# Fitting a nanobody to the strand and helix of a CheW-like domain

This site on a CheW-like domain-containing protein poses a mixed chemical problem. Exposed backbone groups and glutamine amides lie among aromatic and aliphatic side chains, so a binder must cover greasy surface while replacing the hydrogen bonds that water provides. All structures and binding outcomes here come from computation rather than measurement.

Target: MSPDSIAMTSLRRLIGYQVQHQGIPCQIVEVLEEGPVLVLQEIACNRVIQPDQFGKARRWVPQILEIRVRGSSGQLTPGFLDLGVVQFLLP

Starting nanobody: QVQLVESGGGLVQAGGSLRLSCAASGSLDDFLSVGWYRQAPGKERELVAAIIIDDDTTYYADSVKGRFTISRDNAKNTVYLQMNSLKPEDTAVYYCAANDKSYRRAYWGQGTQVTVSS

A model of the two together, with the target as the first chain:
Amino acid sequence: MSPDSIAMTSLRRLIGYQVQHQGIPCQIVEVLEEGPVLVLQEIACNRVIQPDQFGKARRWVPQILEIRVRGSSGQLTPGFLDLGVVQFLLP
Amino acid sequence: QVQLVESGGGLVQAGGSLRLSCAASGSLDDFLSVGWYRQAPGKERELVAAIIIDDDTTYYADSVKGRFTISRDNAKNTVYLQMNSLKPEDTAVYYCAANDKSYRRAYWGQGTQVTVSS
């Protein structure tokens, strides 16, 4: 299997896998068939957000990110390649 | 935390050879796979070569087949990329990446520059 032929079943094996996106630790939580698209969630850390002016703590909310696997011409995208998992998916 | 450190990059004339090293701080047997990626200025990062640790199955991008060889040395916890018959088009920063068996994590090195002059 080449990188250009990665199948949906192989992509779904990435669910639960921890990666970095732009230096931020994330977990792959879902794979959408249209695209296909990887859905990443920032891994919440022990970050304590400053209290507001009324003393209530504001929680850090993990960001949800979408990484397209393929571009308009069918090539693997930089966002996907930057996750460093393509070699894991090869047969 | 595993650390990957690339070395062996440099300036070389077209037709020359270089050997890149990716030294892991832990055992290579903790990985499913190790891959070499490259990124040239203004271009997208691409997978160049990969090795599956358990059985030494290898992959090469078409642009490097017959010229590059990936290998490993378990005693040194190091994966190598032997690059022969280098072309100016091979000029890029080369990165190694590894995929952990147990913790399902991907690790990256910081990269090493390879420059091939005409």

Numbering is sequential along each chain, with no antibody scheme. At the outset, the binder's CDR3 loop pairs with the target strand at Gln18, while its framework covers a helical stretch around target Asp82 to Phe88.

## Mutant 1: p.Asp30Ser, p.Leu32Asn, p.Ala106Val

In CDR1, Asp30 has no lasting contact and Leu32 rests against target Phe88. In CDR3, Ala106 pairs its backbone with that of target Gln18. Judged against the starting design, these mutations confer greatly improved predicted binding, and the mutant becomes the running best.

Asn32 keeps the Phe88 contact and hydrogen-bonds to target Tyr17. Val106 retains the pairing and adds packing against target Val19 and Gly84, plausibly because valine suits a strand and offers more nonpolar surface. Ser30 stays clear. This comparison alone cannot apportion the gain.

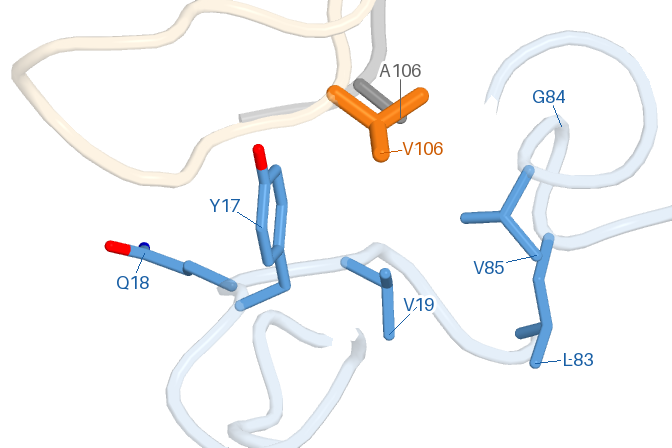
p.Ala106Val near target Gln18, Val19 and Gly84, with the old side chain gray, the new one orange and target residues blue. Each close-up shows one of several predicted models, with close polar atoms joined by dashes; some don't hold up in repeat predictions, and the text doesn't count them.

## Mutant 2: p.Ala97Thr, p.Asn99Ser, p.Arg105Ile

Within CDR3, Ala97 grazes target Gly84 and Gln87, Asn99 hydrogen-bonds to Gln87 and touches Phe88, and Arg105 lies against target Gln18. With these mutations, predicted affinity falls steeply, and they are dropped.

No reliable bound arrangement emerges. Serine may be too short to replace the Asn99 contacts, but any of the three could be responsible.

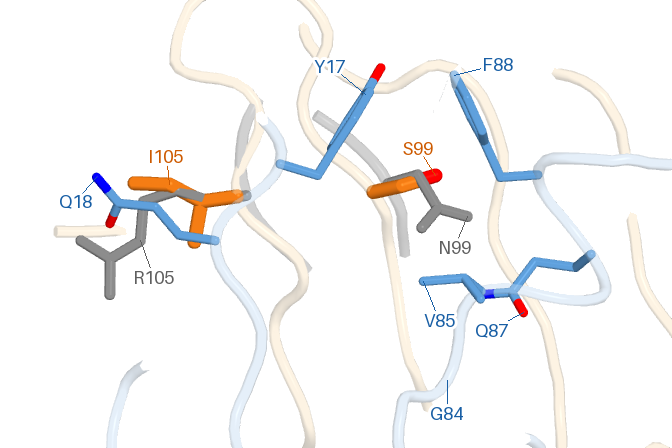
p.Asn99Ser and p.Arg105Ile with target Gln18, Gln87 and Phe88.

## Mutant 3: p.Asn32Leu

This reversion removes the CDR1 amide that contacts target Tyr17 and Phe88. It is expected to leave the binder less able to bind, so Asn32 stays.

Leucine still meets Phe88 but cannot hydrogen-bond to Tyr17 through its side chain. That suggests a polar group suits this spot, and that Asn32 contributes to the first mutant's gain.

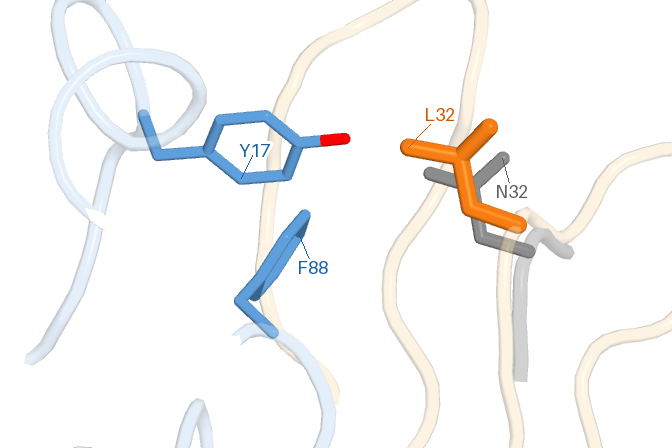
p.Asn32Leu beside target Tyr17 and Phe88.

## Mutant 4: p.Arg105Tyr

Arg105 leans on target Gln18 from the paired stretch of CDR3. Compared with the running best, p.Arg105Tyr produces looser modelled binding and is set aside.

Tyrosine also contacts Gln18, and binder Arg104 even gains a hydrogen bond to the backbone of target Arg13. The contacts do not explain the loss.

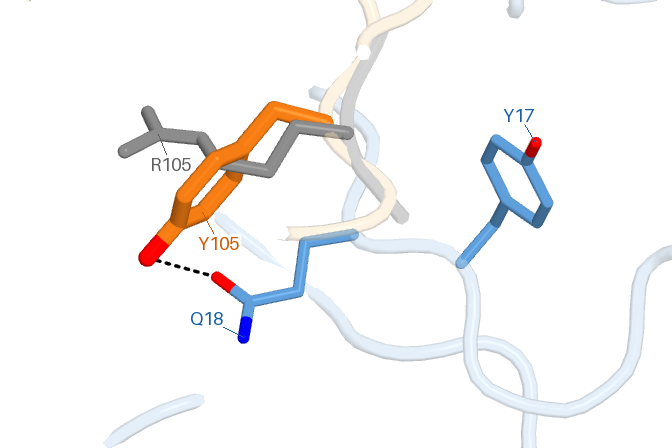
p.Arg105Tyr beside target Tyr17 and Gln18.

## Mutant 5: p.Ser33His

Ser33 of CDR1 sits against target Gln87 and hydrogen-bonds to the backbone of Gln87 and Phe88. As a result of p.Ser33His, much predicted affinity is lost, and serine stays.

The binder can no longer be placed with confidence. An imidazole probably cannot fit where a small hydroxyl approaches the target's main chain.

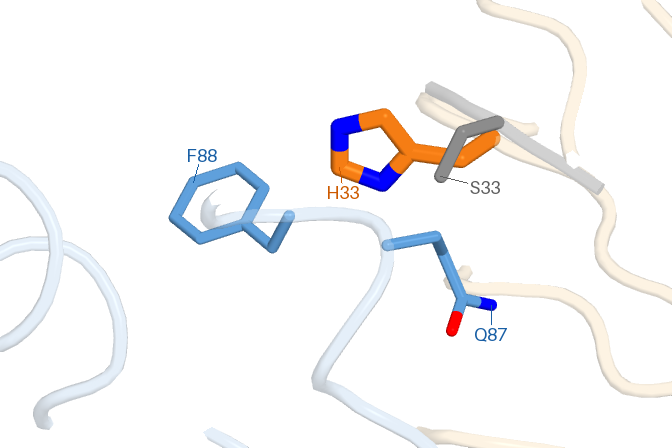
p.Ser33His beside target Gln87 and Phe88.

## Mutant 6: p.Ser33Asp

Here the same hydroxyl, bonded to the target backbone, gives way to a carboxylate. The prediction classes this mutant as strongly affinity-reducing, and it is discarded.

Again there is no convincing complex. Aspartate is smaller than histidine but still larger than serine, and it likely brings a poorly compensated charge while removing a hydrogen-bond donor.

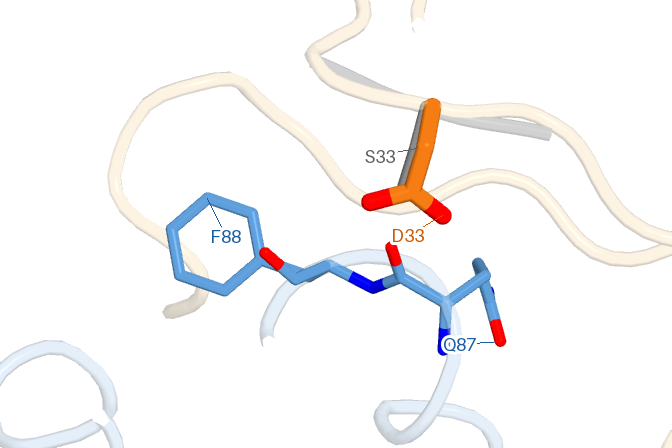
p.Ser33Asp laid onto the earlier design's pose, with target Gln87 and Phe88.

## Mutant 7: p.Ala50His, p.Ala97Asn, p.Arg104Phe

Ala50 of CDR2 contacts target Gln87, which Ala97 also brushes. Arg104 of CDR3 lies against target Tyr17, hydrogen-bonds to the Ile15 backbone and pairs with Gln18. Judged against the running best, the mutations confer sharply diminished computed binding, and none is kept.

The binding geometry is uncertain. Crowding around Gln87 and loss of the arginine's bond to Ile15 are both plausible causes.

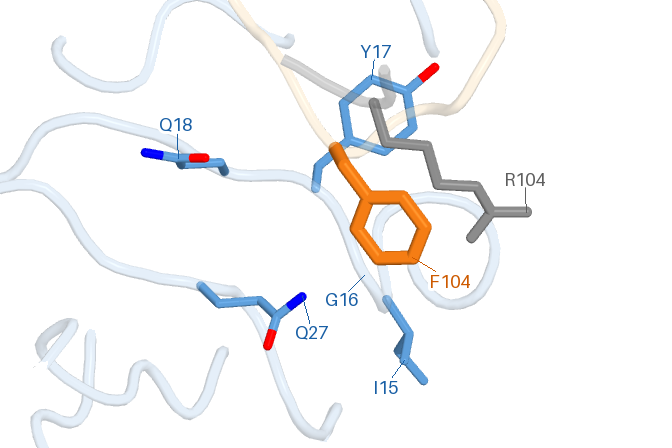
p.Arg104Phe laid onto the earlier design's pose, with target Ile15, Tyr17 and Gln18.

## Mutant 8: p.Tyr59Ser, p.Ala97Pro, p.Arg105Tyr

Tyr59 of CDR2 rests on target Leu90, Ala97 skims target Gly84 and Gln87, and Arg105 meets target Gln18. Through these mutations, predicted affinity falls a long way, leaving the running best unchanged.

Ser59 trades the Leu90 contact for a hydrogen bond to the backbone of target Met1. Pro97 and Tyr105 touch what their predecessors did, but binder Asn99 loses its bond to Gln87. Since p.Arg105Tyr alone costs less, the other mutations probably add to the damage.

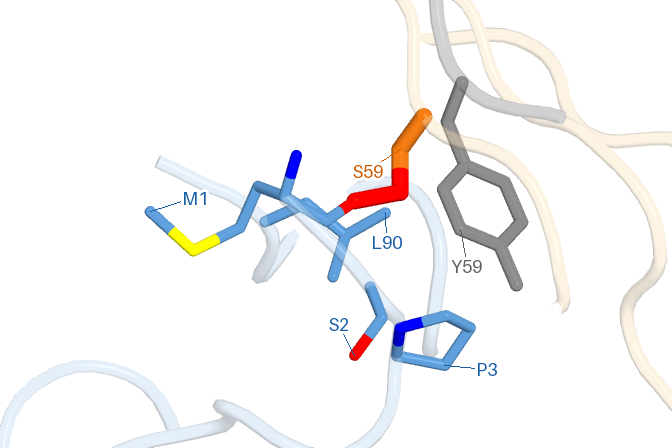
p.Tyr59Ser with target Met1, Pro3 and Leu90.

## Mutant 9: p.Ser33Asp, p.Asp100Gly, p.Arg105Lys

Replacement of the backbone-bonding Ser33 now accompanies CDR3 changes at Asp100, which only brushes target Tyr17, and Arg105, beside target Gln18. This variant is predicted to be far less able to bind and is dropped.

It finds no dependable binding mode. Aspartate at position 33 does that alone, so the other mutations evidently offer no rescue, though their own effects remain unknown.

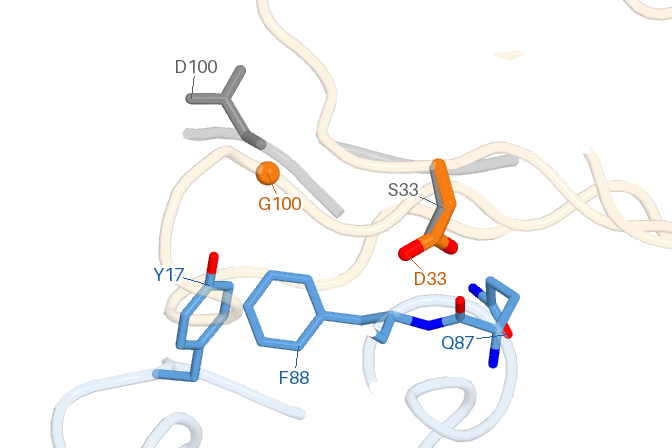
p.Ser33Asp and p.Asp100Gly laid onto the earlier design's pose, with target Tyr17, Gln87 and Phe88.

## Mutant 10: p.Ser33Tyr

Tyrosine moves the hydroxyl with which Ser33 engages target Gln87 and Phe88 to the end of a ring. Compared with the running best, this produces much looser predicted binding, and serine remains.

The complex is poorly defined. Together with histidine and aspartate, this suggests that small size matters here and a hydroxyl alone is insufficient.

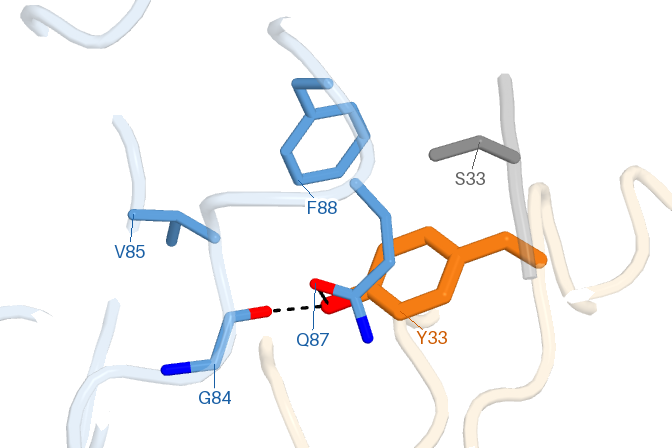
p.Ser33Tyr with target Gly84, Val85, Gln87 and Phe88.

## Mutant 11: p.Tyr59Val

The CDR2 ring lying against target Leu90 becomes a short, branched side chain. As a result, computed affinity is lost, and Tyr59 is retained.

Valine still reaches Leu90, but probably covers less of it than the broad aromatic ring does.

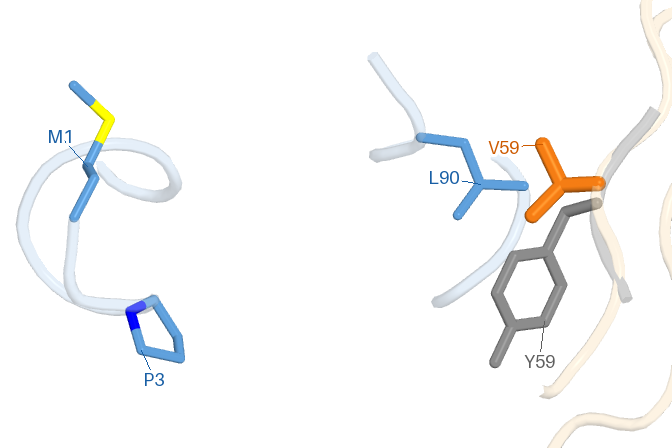
p.Tyr59Val with target Met1, Pro3 and Leu90.

## Mutant 12: p.Gly35Arg, p.Asn99Tyr

Gly35 of CDR1 just reaches target Gln87, while Asn99 bonds to that glutamine and contacts Phe88. The pair is classed as severely affinity-reducing in the prediction and is not carried forward.

No trustworthy placement results. Both mutations add considerable bulk around Gln87, so crowding is likely, although neither can be singled out.

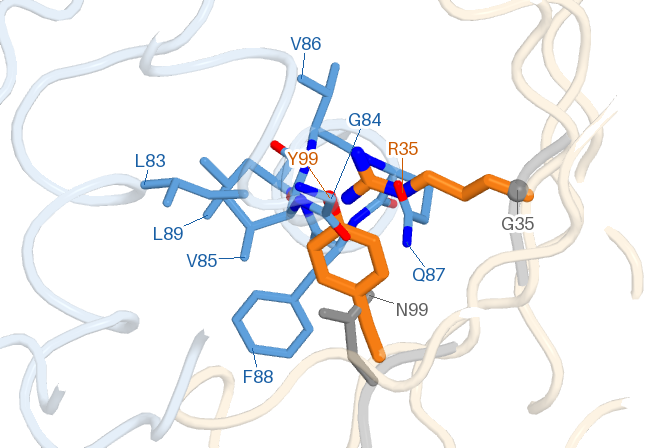
p.Asn99Tyr and p.Gly35Arg laid onto the earlier design's pose, with target Leu83 through Leu89.

## Mutant 13: p.Asp55Ser, p.Ser102Ile

Neither Asp55 in CDR2 nor Ser102 in CDR3 makes a persistent target contact. Judged against the running best, the pair confers improved predicted binding, and both mutations are carried forward.

The new residues make no lasting contact either, so contacts do not explain the gain. Altered charge or loop preferences are possibilities.

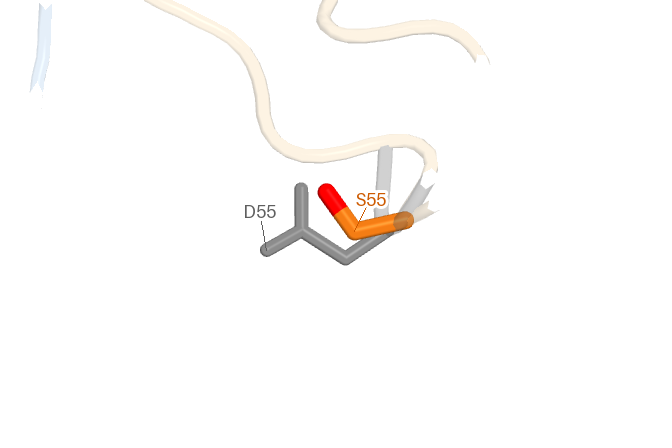
p.Asp55Ser, with no target residue close enough to be drawn.

## Mutant 14: p.Asn32Gln, p.Gly35Thr, p.Lys101Val

In the new running best, Asn32 touches target Phe88 without its earlier bond to Tyr17. Gly35 grazes target Gln87, and Lys101 of CDR3 grazes target Tyr17. With these mutations, modelled affinity falls sharply, and they are rejected.

Gln32 and Val101 preserve those contacts, and Thr35 now presses against Gln87. Elsewhere, binder Arg45 loses its salt bridge to target Asp82, while Val106 and Trp108 lose contact with target Val19 and Leu83, respectively. Added bulk, perhaps at position 35, may shift the whole binder.

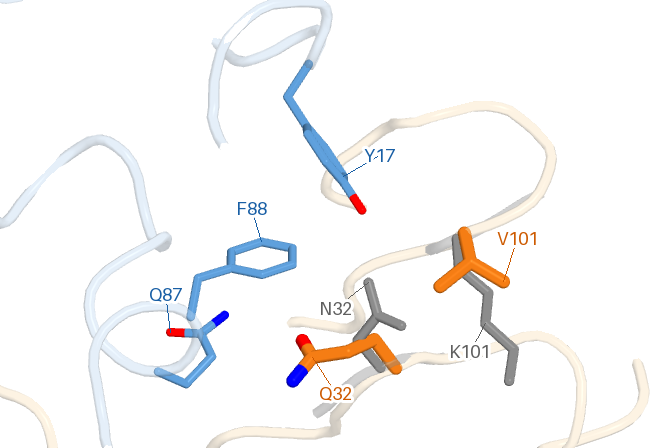
p.Asn32Gln and p.Lys101Val with target Tyr17, Gln87 and Phe88.

## Mutant 15: p.Ile52Val, p.Ala97Val

Ile52 of CDR2 lightly touches target Gln87 and Leu90, as Ala97 does Gly84 and Gln87. The variant is expected to be about as able to bind as the running best, which stands.

Val52 withdraws from the target, Val97 settles against Gly84, and binder Ser33 picks up a bond to the Gln87 backbone. Small gains and losses may cancel, or neither mutation may matter much.

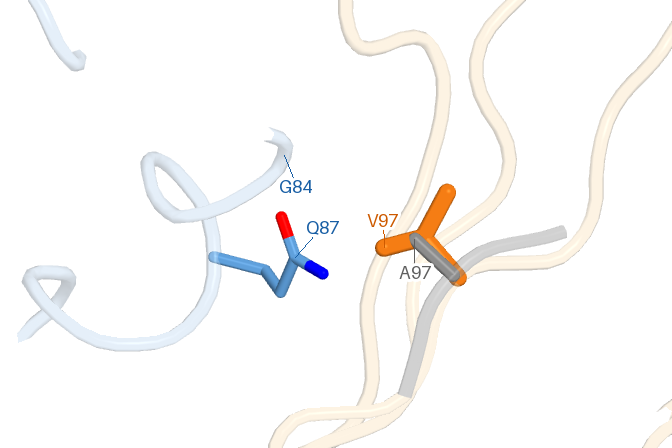
p.Ala97Val beside target Gly84 and Gln87.

## Mutant 16: p.Asn99Pro

Proline replaces the CDR3 amide that hydrogen-bonds to target Gln87 and touches Phe88. Compared with the running best, p.Asn99Pro produces tighter predicted binding and is kept.

Pro99 gives up the hydrogen bond but nestles against target Tyr17, Gln87 and Phe88. Its compact ring probably fits this partly aromatic surface and may stiffen the loop. Serine might fill too little and tyrosine too much, though both appear only alongside other mutations.

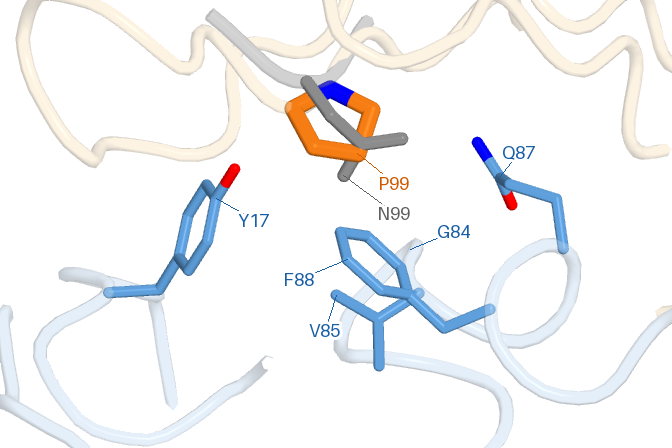
p.Asn99Pro among target Tyr17, Gln87 and Phe88.

## What this target wants

Mutant 16 is the overall best, carrying p.Asp30Ser, p.Leu32Asn, p.Asp55Ser, p.Asn99Pro, p.Ser102Ile and p.Ala106Val. Its interface is confidently modelled, and its predicted binding is far better than at the start.

Final nanobody: QVQLVESGGGLVQAGGSLRLSCAASGSLDSFNSVGWYRQAPGKERELVAAIIIDSDTTYYADSVKGRFTISRDNAKNTVYLQMNSLKPEDTAVYYCAAPDKIYRRVYWGQGTQVTVSS

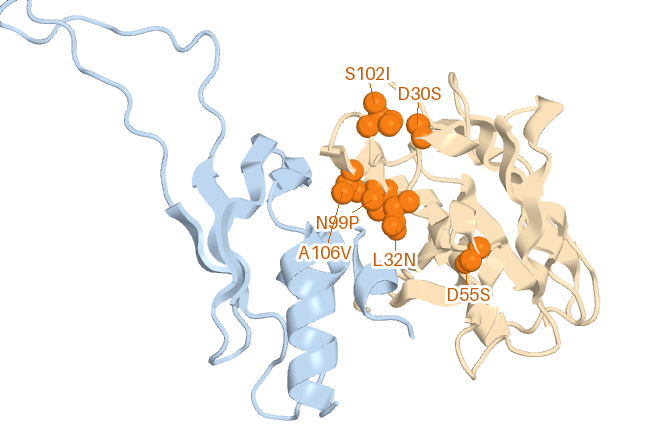
The final complex, with the target pale blue, the binder pale orange and side chains that differ from the start as orange spheres.

Along the strand, the predictions favor backbone pairing of binder Arg104 and Val106 with target Gln18, with the valine reaching Val19 and Gly84, and arginine over tyrosine at position 105. Along the helical stretch, the favored designs retain framework contacts that no mutation tests directly: Tyr37 and Leu47 at target Val86 and Gln87, Arg45 at target Asp82, and Trp108 at target Leu83 and Gly84.

Around target Gln87 and Phe88, the predictions favor compact binder residues: asparagine over leucine at 32, serine at 33 and proline at 99. Nearby, target Leu90 is better served by tyrosine than valine at 59. The clearest thing to avoid is bulk or negative charge at position 33. Enlarging positions 35 and 50, or placing a large aromatic at 99, also looks unfavorable, although that evidence comes only from combined mutations.